Biochemist: The target is a CheW-like domain-containing protein from unclassified Acidobacteriota, and its site mixes greasy side chains with exposed backbone and arginines. How does a minibinder cover the oily parts without stranding polar groups away from water?

The target sequence is MQLLVVLTRGGGRWGLARDAVREVVRQADGLAVATEEGLVRADAVLDVAAHLNVRPPGAVVARFWPGHCLGVAIHDGAPVVVVSPAALPPVLQAE

The starting binder is MSKKNEKLAKKAQKRLKKKLKKGKPTIYDLVLQAVIASGYVEEPGFDMEFVIKQLERADKYENQ

Computed backbone of the complex, before any changes:
């Protein structure tokens, strides 16, 4: 799967399917990733087109984050949480 | 899977179980749980110590 990998404050890493990304827009204190479903808030882009294997996140994550996490990948040795633009966790939501 | 990775994963999973039972896990607790549940710990070359340290740093930054 080809992913856009972004960084949020605190060092969390998040992945969006590259084909869902329309553009990246700089903002006053970060950036926004424009998608069909709206804006995804981030601090920086780590990789514009990472080819990664995405694995299912498991039942515990599904219980605590219903509908938010599509899977987990590893990018440069660090975990990346793959999310749907249609169901963003709060850390990625635009204000 | 290395013995070091396996030992660290077991220790982390025990700590995660306590956190999940007692309250609200942080977002980084859930990421660590997802890494363990997805089977990455069993892959050759995977470094569980590095992943734990990365996630602990992020957790401290956001929860200090």
């Amino acid at each position: 799967m080809q992913l856009l990998v972004v960084l949020t404050r605190g060092g969390g890493r998040w992945g969006l399917a590259r084909d869902a990304v329309r553009e990246v827009v700089r903002q006053a204190d970060g950036l926004a990733v424009a998608t069909e479903e709206g804006l995804v808030r981030a601090d920086a882009v780590l990789d514009v087109a990472a080819h990664l294997n995405v694995r299912p996140p498991g039942a515990v994550v599904a219980r605590f984050w219903p509908g938010h996490c599509l899977g987990v990948a590893i990018h440069d040795g660090a975990p990346v949480v793959v999310v749907s633009p249609a169901a963003l966790p709060p850390v990625l939501q635009a204000e | 899977m290395s013995k070091k990775n396996e030992k660290l994963a077991k220790k982390a999973q025990k700590r995660l179980k306590k956190k999940l039972k007692k309250g609200k896990p942080t977002i980084y607790d859930l990421v660590l749980q997802a890494v363990i549940a997805s089977g990455y710990v069993e892959e050759p070359g995977f470094d569980m110590e590095f992943v734990i340290k990365q996630l602990e740093r992020a957790d401290k930054y956001e929860n200090q």

Structural biologist: We can compare mutations in the binder, judging each variant against the best design so far. All structures and binding effects here are computed, not measured.

Biochemist: Take Leu20Trp, Gln33Pro, Ala34Leu and Val35Leu together.

Structural biologist: Binder Leu20 and Gln33 rest on target Val60, with Leu20 also reaching Phe64; Ala34 and Val35 meet target Pro57 and Pro79, respectively. The variant is predicted to impair binding severely, and no reliable pose emerges. Proline may disrupt the second helix, though its effect is not isolated.

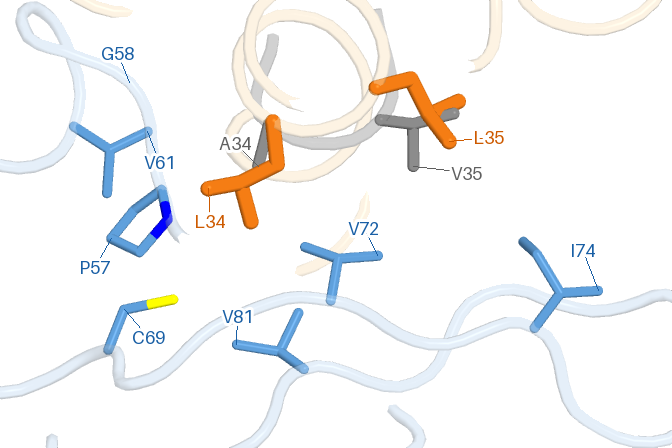
Ala34Leu and Val35Leu near target Pro57, Val61 and Val81, with old side chains gray, new ones orange and target residues blue. Here and below, any dashes link polar atoms that lie close in one sampled model; some don't hold up in repeat predictions, and the text doesn't count them.

Biochemist: What about Pro25Phe with Ser38Tyr?

Structural biologist: Loop residue Pro25 touches target Phe64, while Ser38, in the second helix, makes a backbone hydrogen bond to target Arg55. The pair is inferior by the score. Tyr38 finds new backbone partners, but that bond and binder Glu43's salt bridge to Arg55 disappear, perhaps a poor trade.

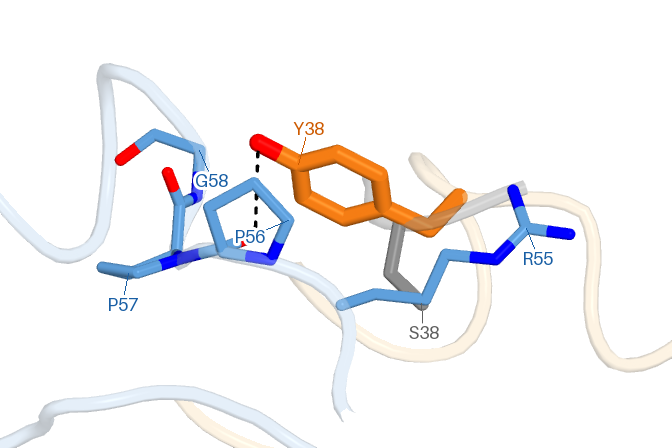
Ser38Tyr beside target Arg55, Pro56, Pro57 and Gly58.

Biochemist: And Ser38Thr with Ala58Gln?

Structural biologist: Ser38 lies against target Arg55, and Ala58, in the third helix, grazes target Gly10 and Gly11. These mutations are predicted to impair binding. The pose is uncertain, so contacts cannot explain why.

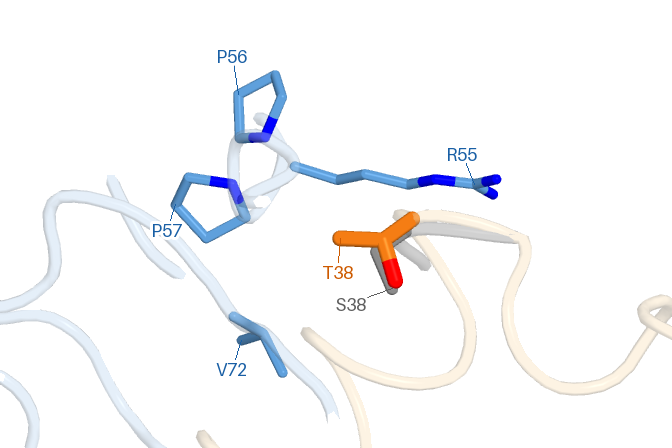
Ser38Thr with target Arg55, Pro56, Pro57 and Val72.

Biochemist: How do Tyr28Ser, Glu43Asn, Phe46Ile and Phe50Trp fare?

Structural biologist: Tyr28 skims target Thr8 and Gly12, Glu43 pairs with Arg55, Phe46 covers Ile74, and Phe50 lies over Gly77 and Ala78. The variant is far inferior by the score and has no dependable placement. Removing a charge pair while reshaping several aromatic side chains may be too disruptive.

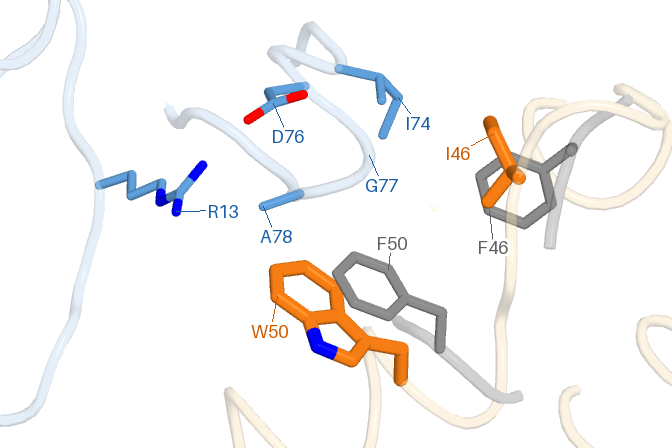
Phe50Trp and Phe46Ile near target Ile74, Gly77 and Ala78.

Biochemist: What happens with Gly39Glu and Phe50Gly?

Structural biologist: Loop residue Gly39 brushes target Arg55, and Phe50 covers target Gly77 and Ala78. Predicted binding is greatly impaired, with no convincing pose. Glycine at 50 removes a packing surface and could loosen the third helix, while the loop may miss its own glycine's flexibility.

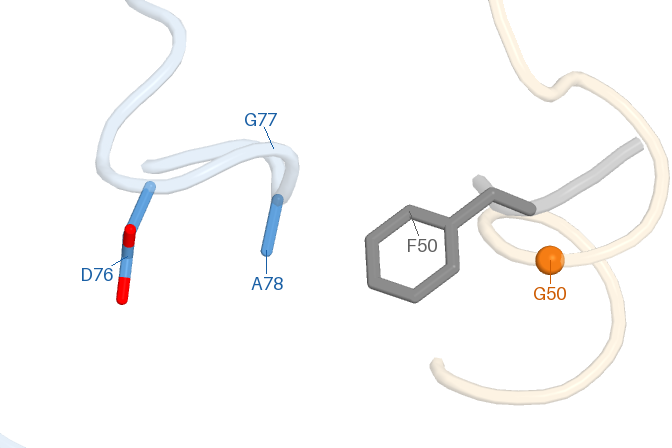
Phe50Gly beside target Asp76, Gly77 and Ala78.

Biochemist: What about Ala9Met and Ala34Met?

Structural biologist: Ala9, in the first helix, has no lasting target contact; Ala34, in the second, touches target Pro57. This pair is predicted to improve binding, and both mutations carry forward. Met34 keeps Pro57 and reaches target Val61, Cys69, Gly71, Val72 and Val81. Its flexible, nonpolar chain probably fills space that alanine leaves empty. Met9 stays off the interface, though its contribution cannot be separated.

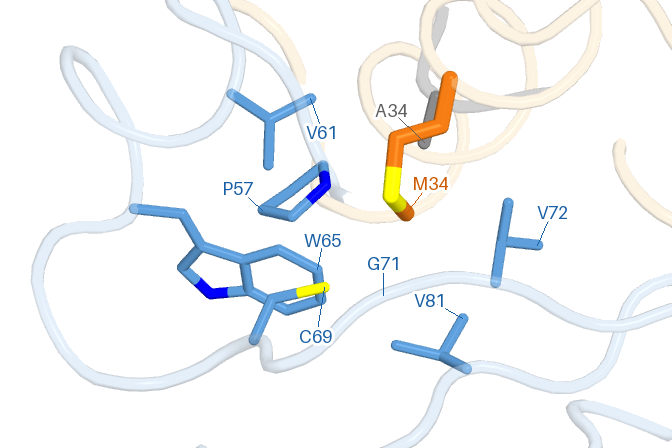
Ala34Met among target Pro57, Val61, Cys69, Val72 and Val81.

Biochemist: Suppose we add Gly39Ser, Glu43Asp, Ala58Phe and Tyr61Trp.

Structural biologist: Gly39 and Glu43 adjoin target Arg55, Ala58 skims target Gly10 through Gly12, and Tyr61 leans on target Arg9 and Gly10. By the score this is far inferior, and its placement is unresolved. Larger rings might crowd the target's glycine-rich turn.

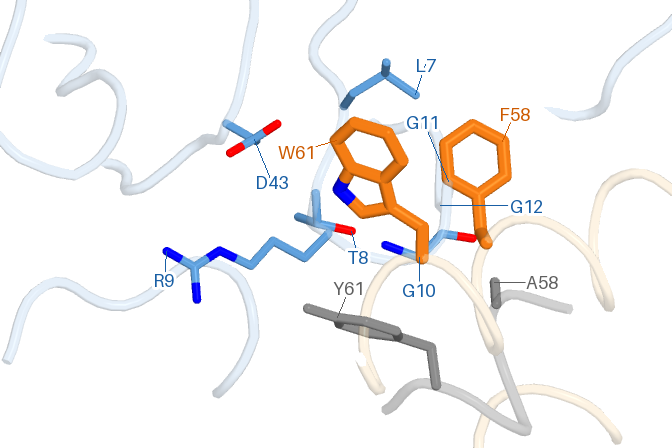
Ala58Phe and Tyr61Trp near target Arg9, Gly10 and Gly11, with the variant laid onto the earlier design's pose.

Biochemist: And Val31Phe alone?

Structural biologist: Val31, in the second helix, nestles against target Pro79 and Val81. This single mutation is predicted to impair binding sharply, leaving no trustworthy pose. The space probably suits a small hydrophobic group and cannot hold a ring.

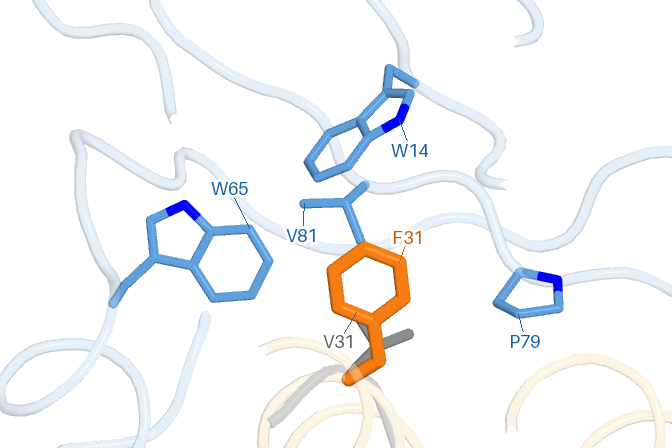
Val31Phe with target Trp14, Trp65, Pro79 and Val81.

Biochemist: What does Tyr40Phe do?

Structural biologist: Loop residue Tyr40 hydrogen-bonds to the backbone of target Asn53 and Val72, and lies against Arg55, Val72, Ala73 and Ile74. The variant is superior by the score and becomes the best design so far. Phe40 touches all five residues without those bonds. Perhaps the hydroxyl's bonds do little to repay the cost of taking it out of water.

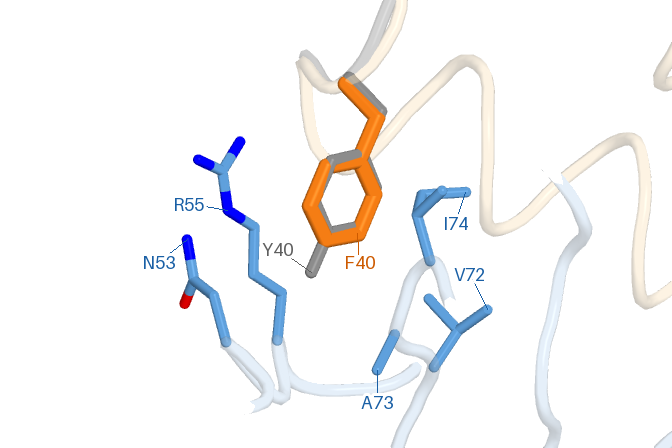
Tyr40Phe against target Asn53, Arg55, Val72, Ala73 and Ile74.

Biochemist: Then Phe40Leu, Gln54Arg, Arg57His and Ala58Val?

Structural biologist: Phe40 occupies that patch. Gln54 grazes target Arg13 and Ala78, Arg57 grazes target Gly10, and Ala58 now shares a backbone hydrogen bond with Gly10. The set is predicted to impair binding. Leu40 loses target Asn53, Val58 loses the Gly10 bond, and Arg54, despite bonding to target Gly11, brings positive charge near Arg13. Any of these could contribute.

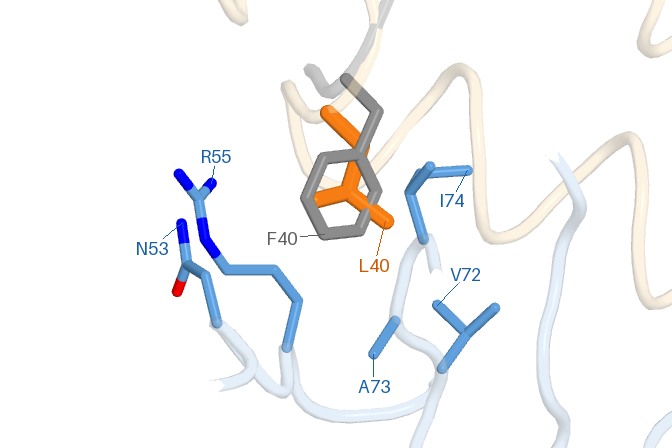
Phe40Leu beside target Asn53, Arg55 and Ile74.

Biochemist: How about Ile27Met, Ser38Arg, Phe40Tyr and Tyr61Glu?

Structural biologist: Ile27 sits on target Trp14 and Trp65, Ser38 and Phe40 meet Arg55, and Tyr61 covers Arg9 and Gly10. The result is inferior by the score. Met27 keeps both tryptophans and Tyr40 regains its bonds, but Glu61 loses target Arg9, and binder Tyr28 leaves Trp14. Reduced aromatic packing may be responsible.

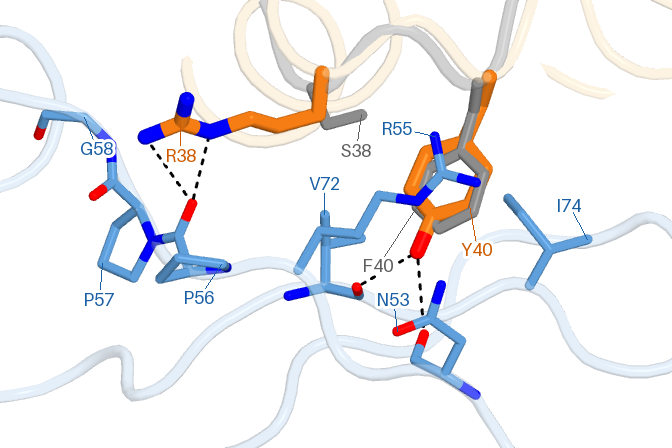
Phe40Tyr and Ser38Arg near target Asn53, Arg55, Pro56 and Val72.

Biochemist: Consider Leu20Glu, Val31Thr, Ala58Leu and Tyr61Arg.

Structural biologist: Leu20 contacts target Val60 and Phe64, and Val31 contacts Pro79 and Val81; binder Ala58 and Tyr61 meet target Gly10. Modelled binding is heavily impaired, with no settled pose. Putting polar groups against two greasy patches is a plausible cause.

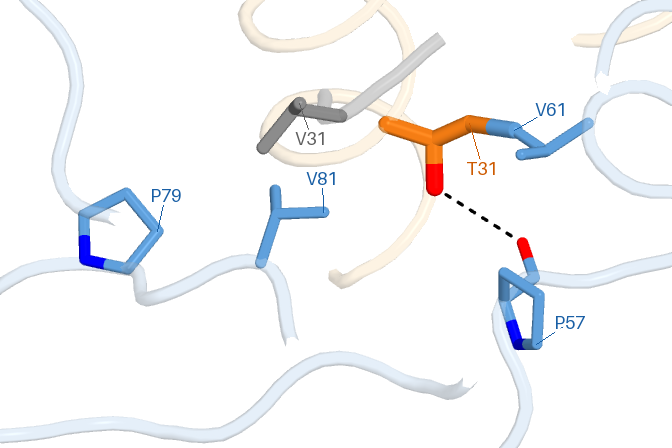
Val31Thr among target Pro57, Val61, Pro79 and Val81.

Biochemist: What of Phe46Ile with Glu62Gln?

Structural biologist: Phe46 now only brushes target Ile74, and Glu62 rests on target Val91. The pair is far inferior by the score. Ile46 sits against Ile74, but Gln62 leaves Val91 and binder Val31 loses target Pro79. These modest shifts do not explain so large a drop.

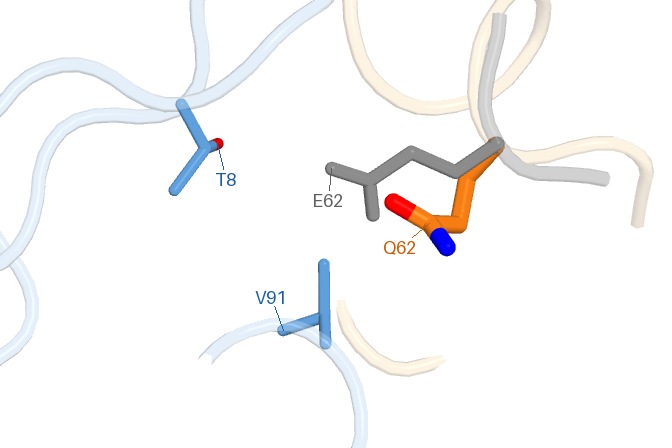
Glu62Gln with target Thr8 and Val91.

Biochemist: And Tyr28Trp with Phe40Tyr?

Structural biologist: Tyr28 lies on target Trp14, and Phe40 on the patch around target Val72. Predicted binding is essentially unchanged, so neither mutation is kept. Trp28 adds target Gly12 and Tyr40 restores its hydrogen bonds, while contacts from binder Val31 to Pro79 and from Glu62 to Val91 lapse. Gains and losses may cancel, and tyrosine seems tolerable at 40 in this company.

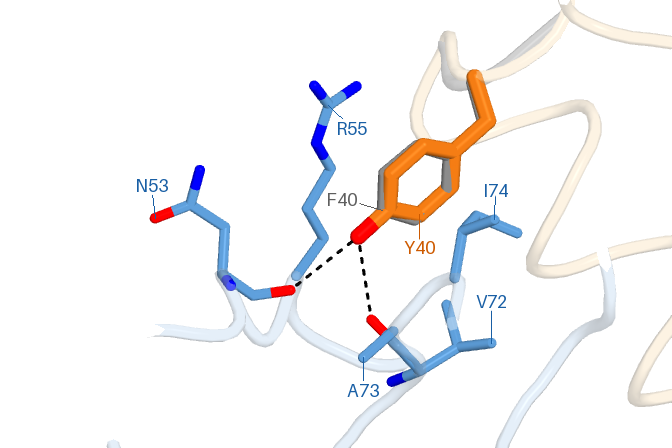
Phe40Tyr beside target Asn53, Arg55 and Val72.

Biochemist: What comes of Gly39Pro, Phe40Tyr, Phe50Leu and Leu55His?

Structural biologist: Gly39 and Phe40 border target Arg55, Phe50 covers Gly77 and Ala78, and binder Leu55 touches target Pro79. The combination is predicted to impair binding greatly. Leu50 retains only Ala78, His55 makes no stable contact, and binder Ser38 loses its bond to Arg55. Proline may distort the loop while the third helix sheds nonpolar packing.

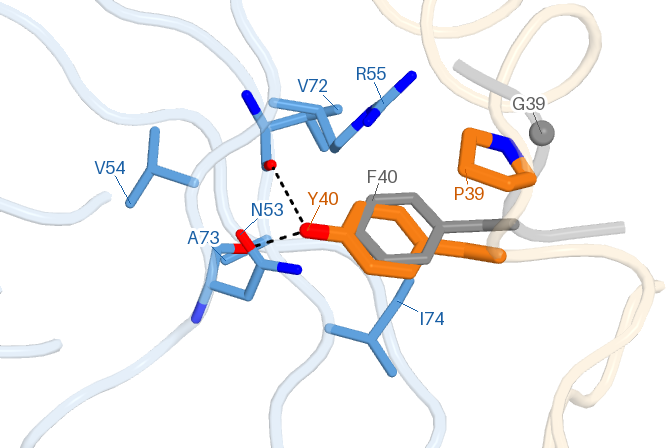
Phe40Tyr and Gly39Pro near target Asn53, Arg55 and Val72.

Biochemist: What about Pro25Ala, Gln33Leu, Ala37Asn and Gln54Asn?

Structural biologist: Pro25 touches target Phe64 and Gln33 touches Val60; Ala37 has no steady partner, and Gln54 skims target Arg13 and Ala78. The variant is superior by the score, and all four mutations carry forward. Leu33 meets target Val61, Ala25 and Asn37 make no lasting contact, and Asn54 remains peripheral. Binder Ile27, Val31 and Met34 gain target Pro66, Trp65 and Gly71, respectively, though Leu20 loses Val60 and Val31 loses Pro79. Leucine may seat the second helix better, but no mutation is isolated.

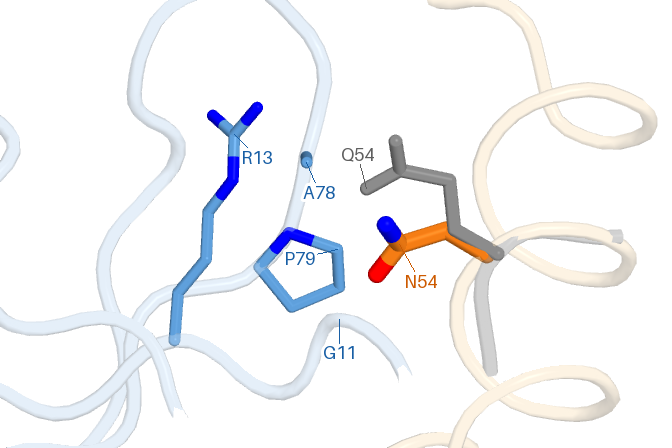
Gln54Asn near target Gly11, Arg13, Ala78 and Pro79.

Biochemist: How do Phe46Leu, Val51Pro, Leu55Ile and Ala58Lys compare?

Structural biologist: Phe46 grazes target Ile74, Val51 and Leu55 press on target Pro79, and Ala58 bonds to target Gly10. This variant is far inferior by the score. The binder adopts a different pose, with none of the four new residues in steady contact. Proline within the third helix may undermine that face.

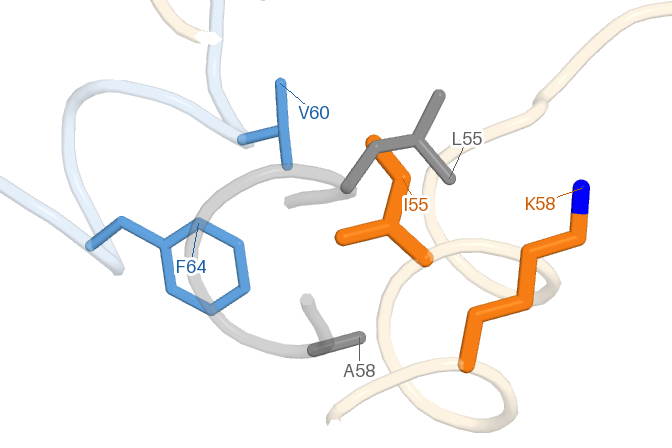
Ala58Lys and Leu55Ile with target Val60 and Phe64, with the old binder laid onto the new pose.

Biochemist: And Phe40Gln, Phe46Tyr, Tyr61Leu and Glu62Leu?

Structural biologist: Both phenylalanines neighbor target Ile74, Tyr61 covers target Arg9 and Gly10, and Glu62 meets target Val91. Binding is predicted to be severely impaired, and no pose is credible. Losing the rings at 40 and 61 could remove two broad packing surfaces.

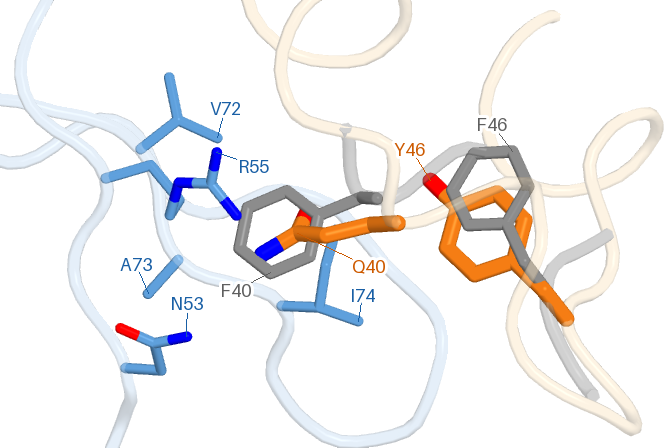
Phe40Gln and Phe46Tyr near target Arg55, Val72 and Ile74.

Biochemist: What happens with Leu30Lys, Phe50Met, Leu55Ile and Glu62Arg?

Structural biologist: Leu30 lies against target Phe64 and Trp65; Phe50 meets Gly77 and Ala78, Leu55 meets Pro79, and Glu62 meets Val91. The score puts this variant far below the best design so far. Lys30 keeps both aromatic partners and bonds to Phe64's backbone, but Met50 loses Ala78, Arg62 disengages, and binder Val35 and Val51 leave Pro79. Partly burying a charge and thinning the packing may both be costly.

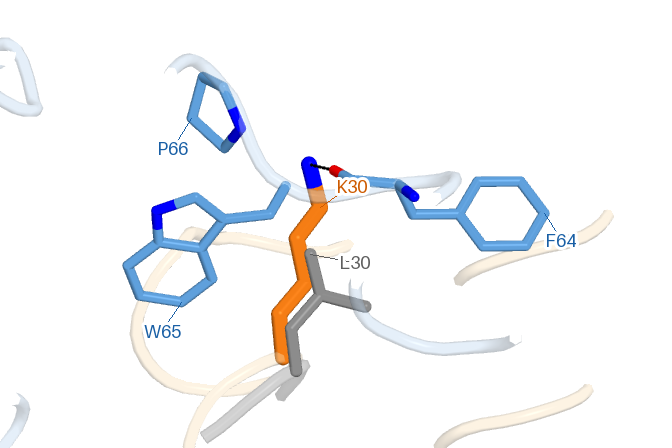
Leu30Lys beside target Phe64, Trp65 and Pro66.

Biochemist: Which design is best overall?

Structural biologist: The one carrying Ala9Met, Pro25Ala, Gln33Leu, Ala34Met, Ala37Asn, Tyr40Phe and Gln54Asn. It is far superior to the start by the score, and its interface is confidently predicted.

Its sequence is MSKKNEKLMKKAQKRLKKKLKKGKATIYDLVLLMVINSGFVEEPGFDMEFVIKNLERADKYENQ

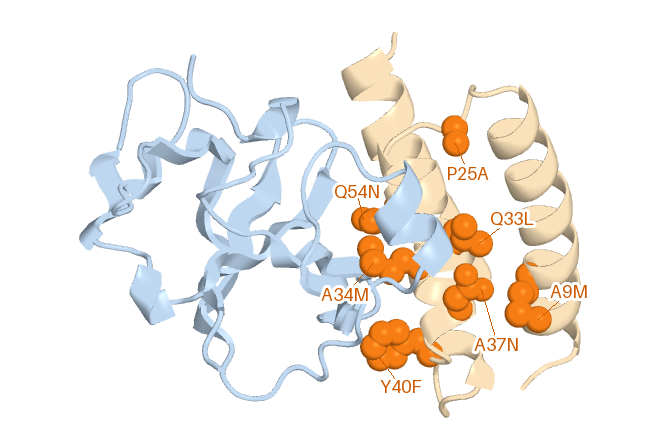
The whole final complex, target pale blue and binder pale orange, with side chains that differ from the start as orange spheres.

Biochemist: So what does this target want from a binder?

Structural biologist: The predictions favor a nonpolar face on the second helix, with side chains sized to fit. Binder Ile27, Leu30 and a small Val31 gather around target Trp65, while Leu33 and a long, flexible Met34 meet target Val61. In the loop they favor an aromatic ring at 40, with phenylalanine ahead of tyrosine in the direct comparison. Nearby, binder Ser38 and Glu43 give target Arg55 polar partners.

On the third helix, they favor Phe50 over target Gly77 and Ala78, aliphatic Val51 and Leu55 on target Pro79, and a small Ala58 and aromatic Tyr61 beside target Gly10. The clearest thing to avoid is a bulky ring at 31. Variants with several mutations also argue, less directly, against prolines within the helices, charges on the greasy face, and replacing Ser38, Phe50, Ala58 or Glu62.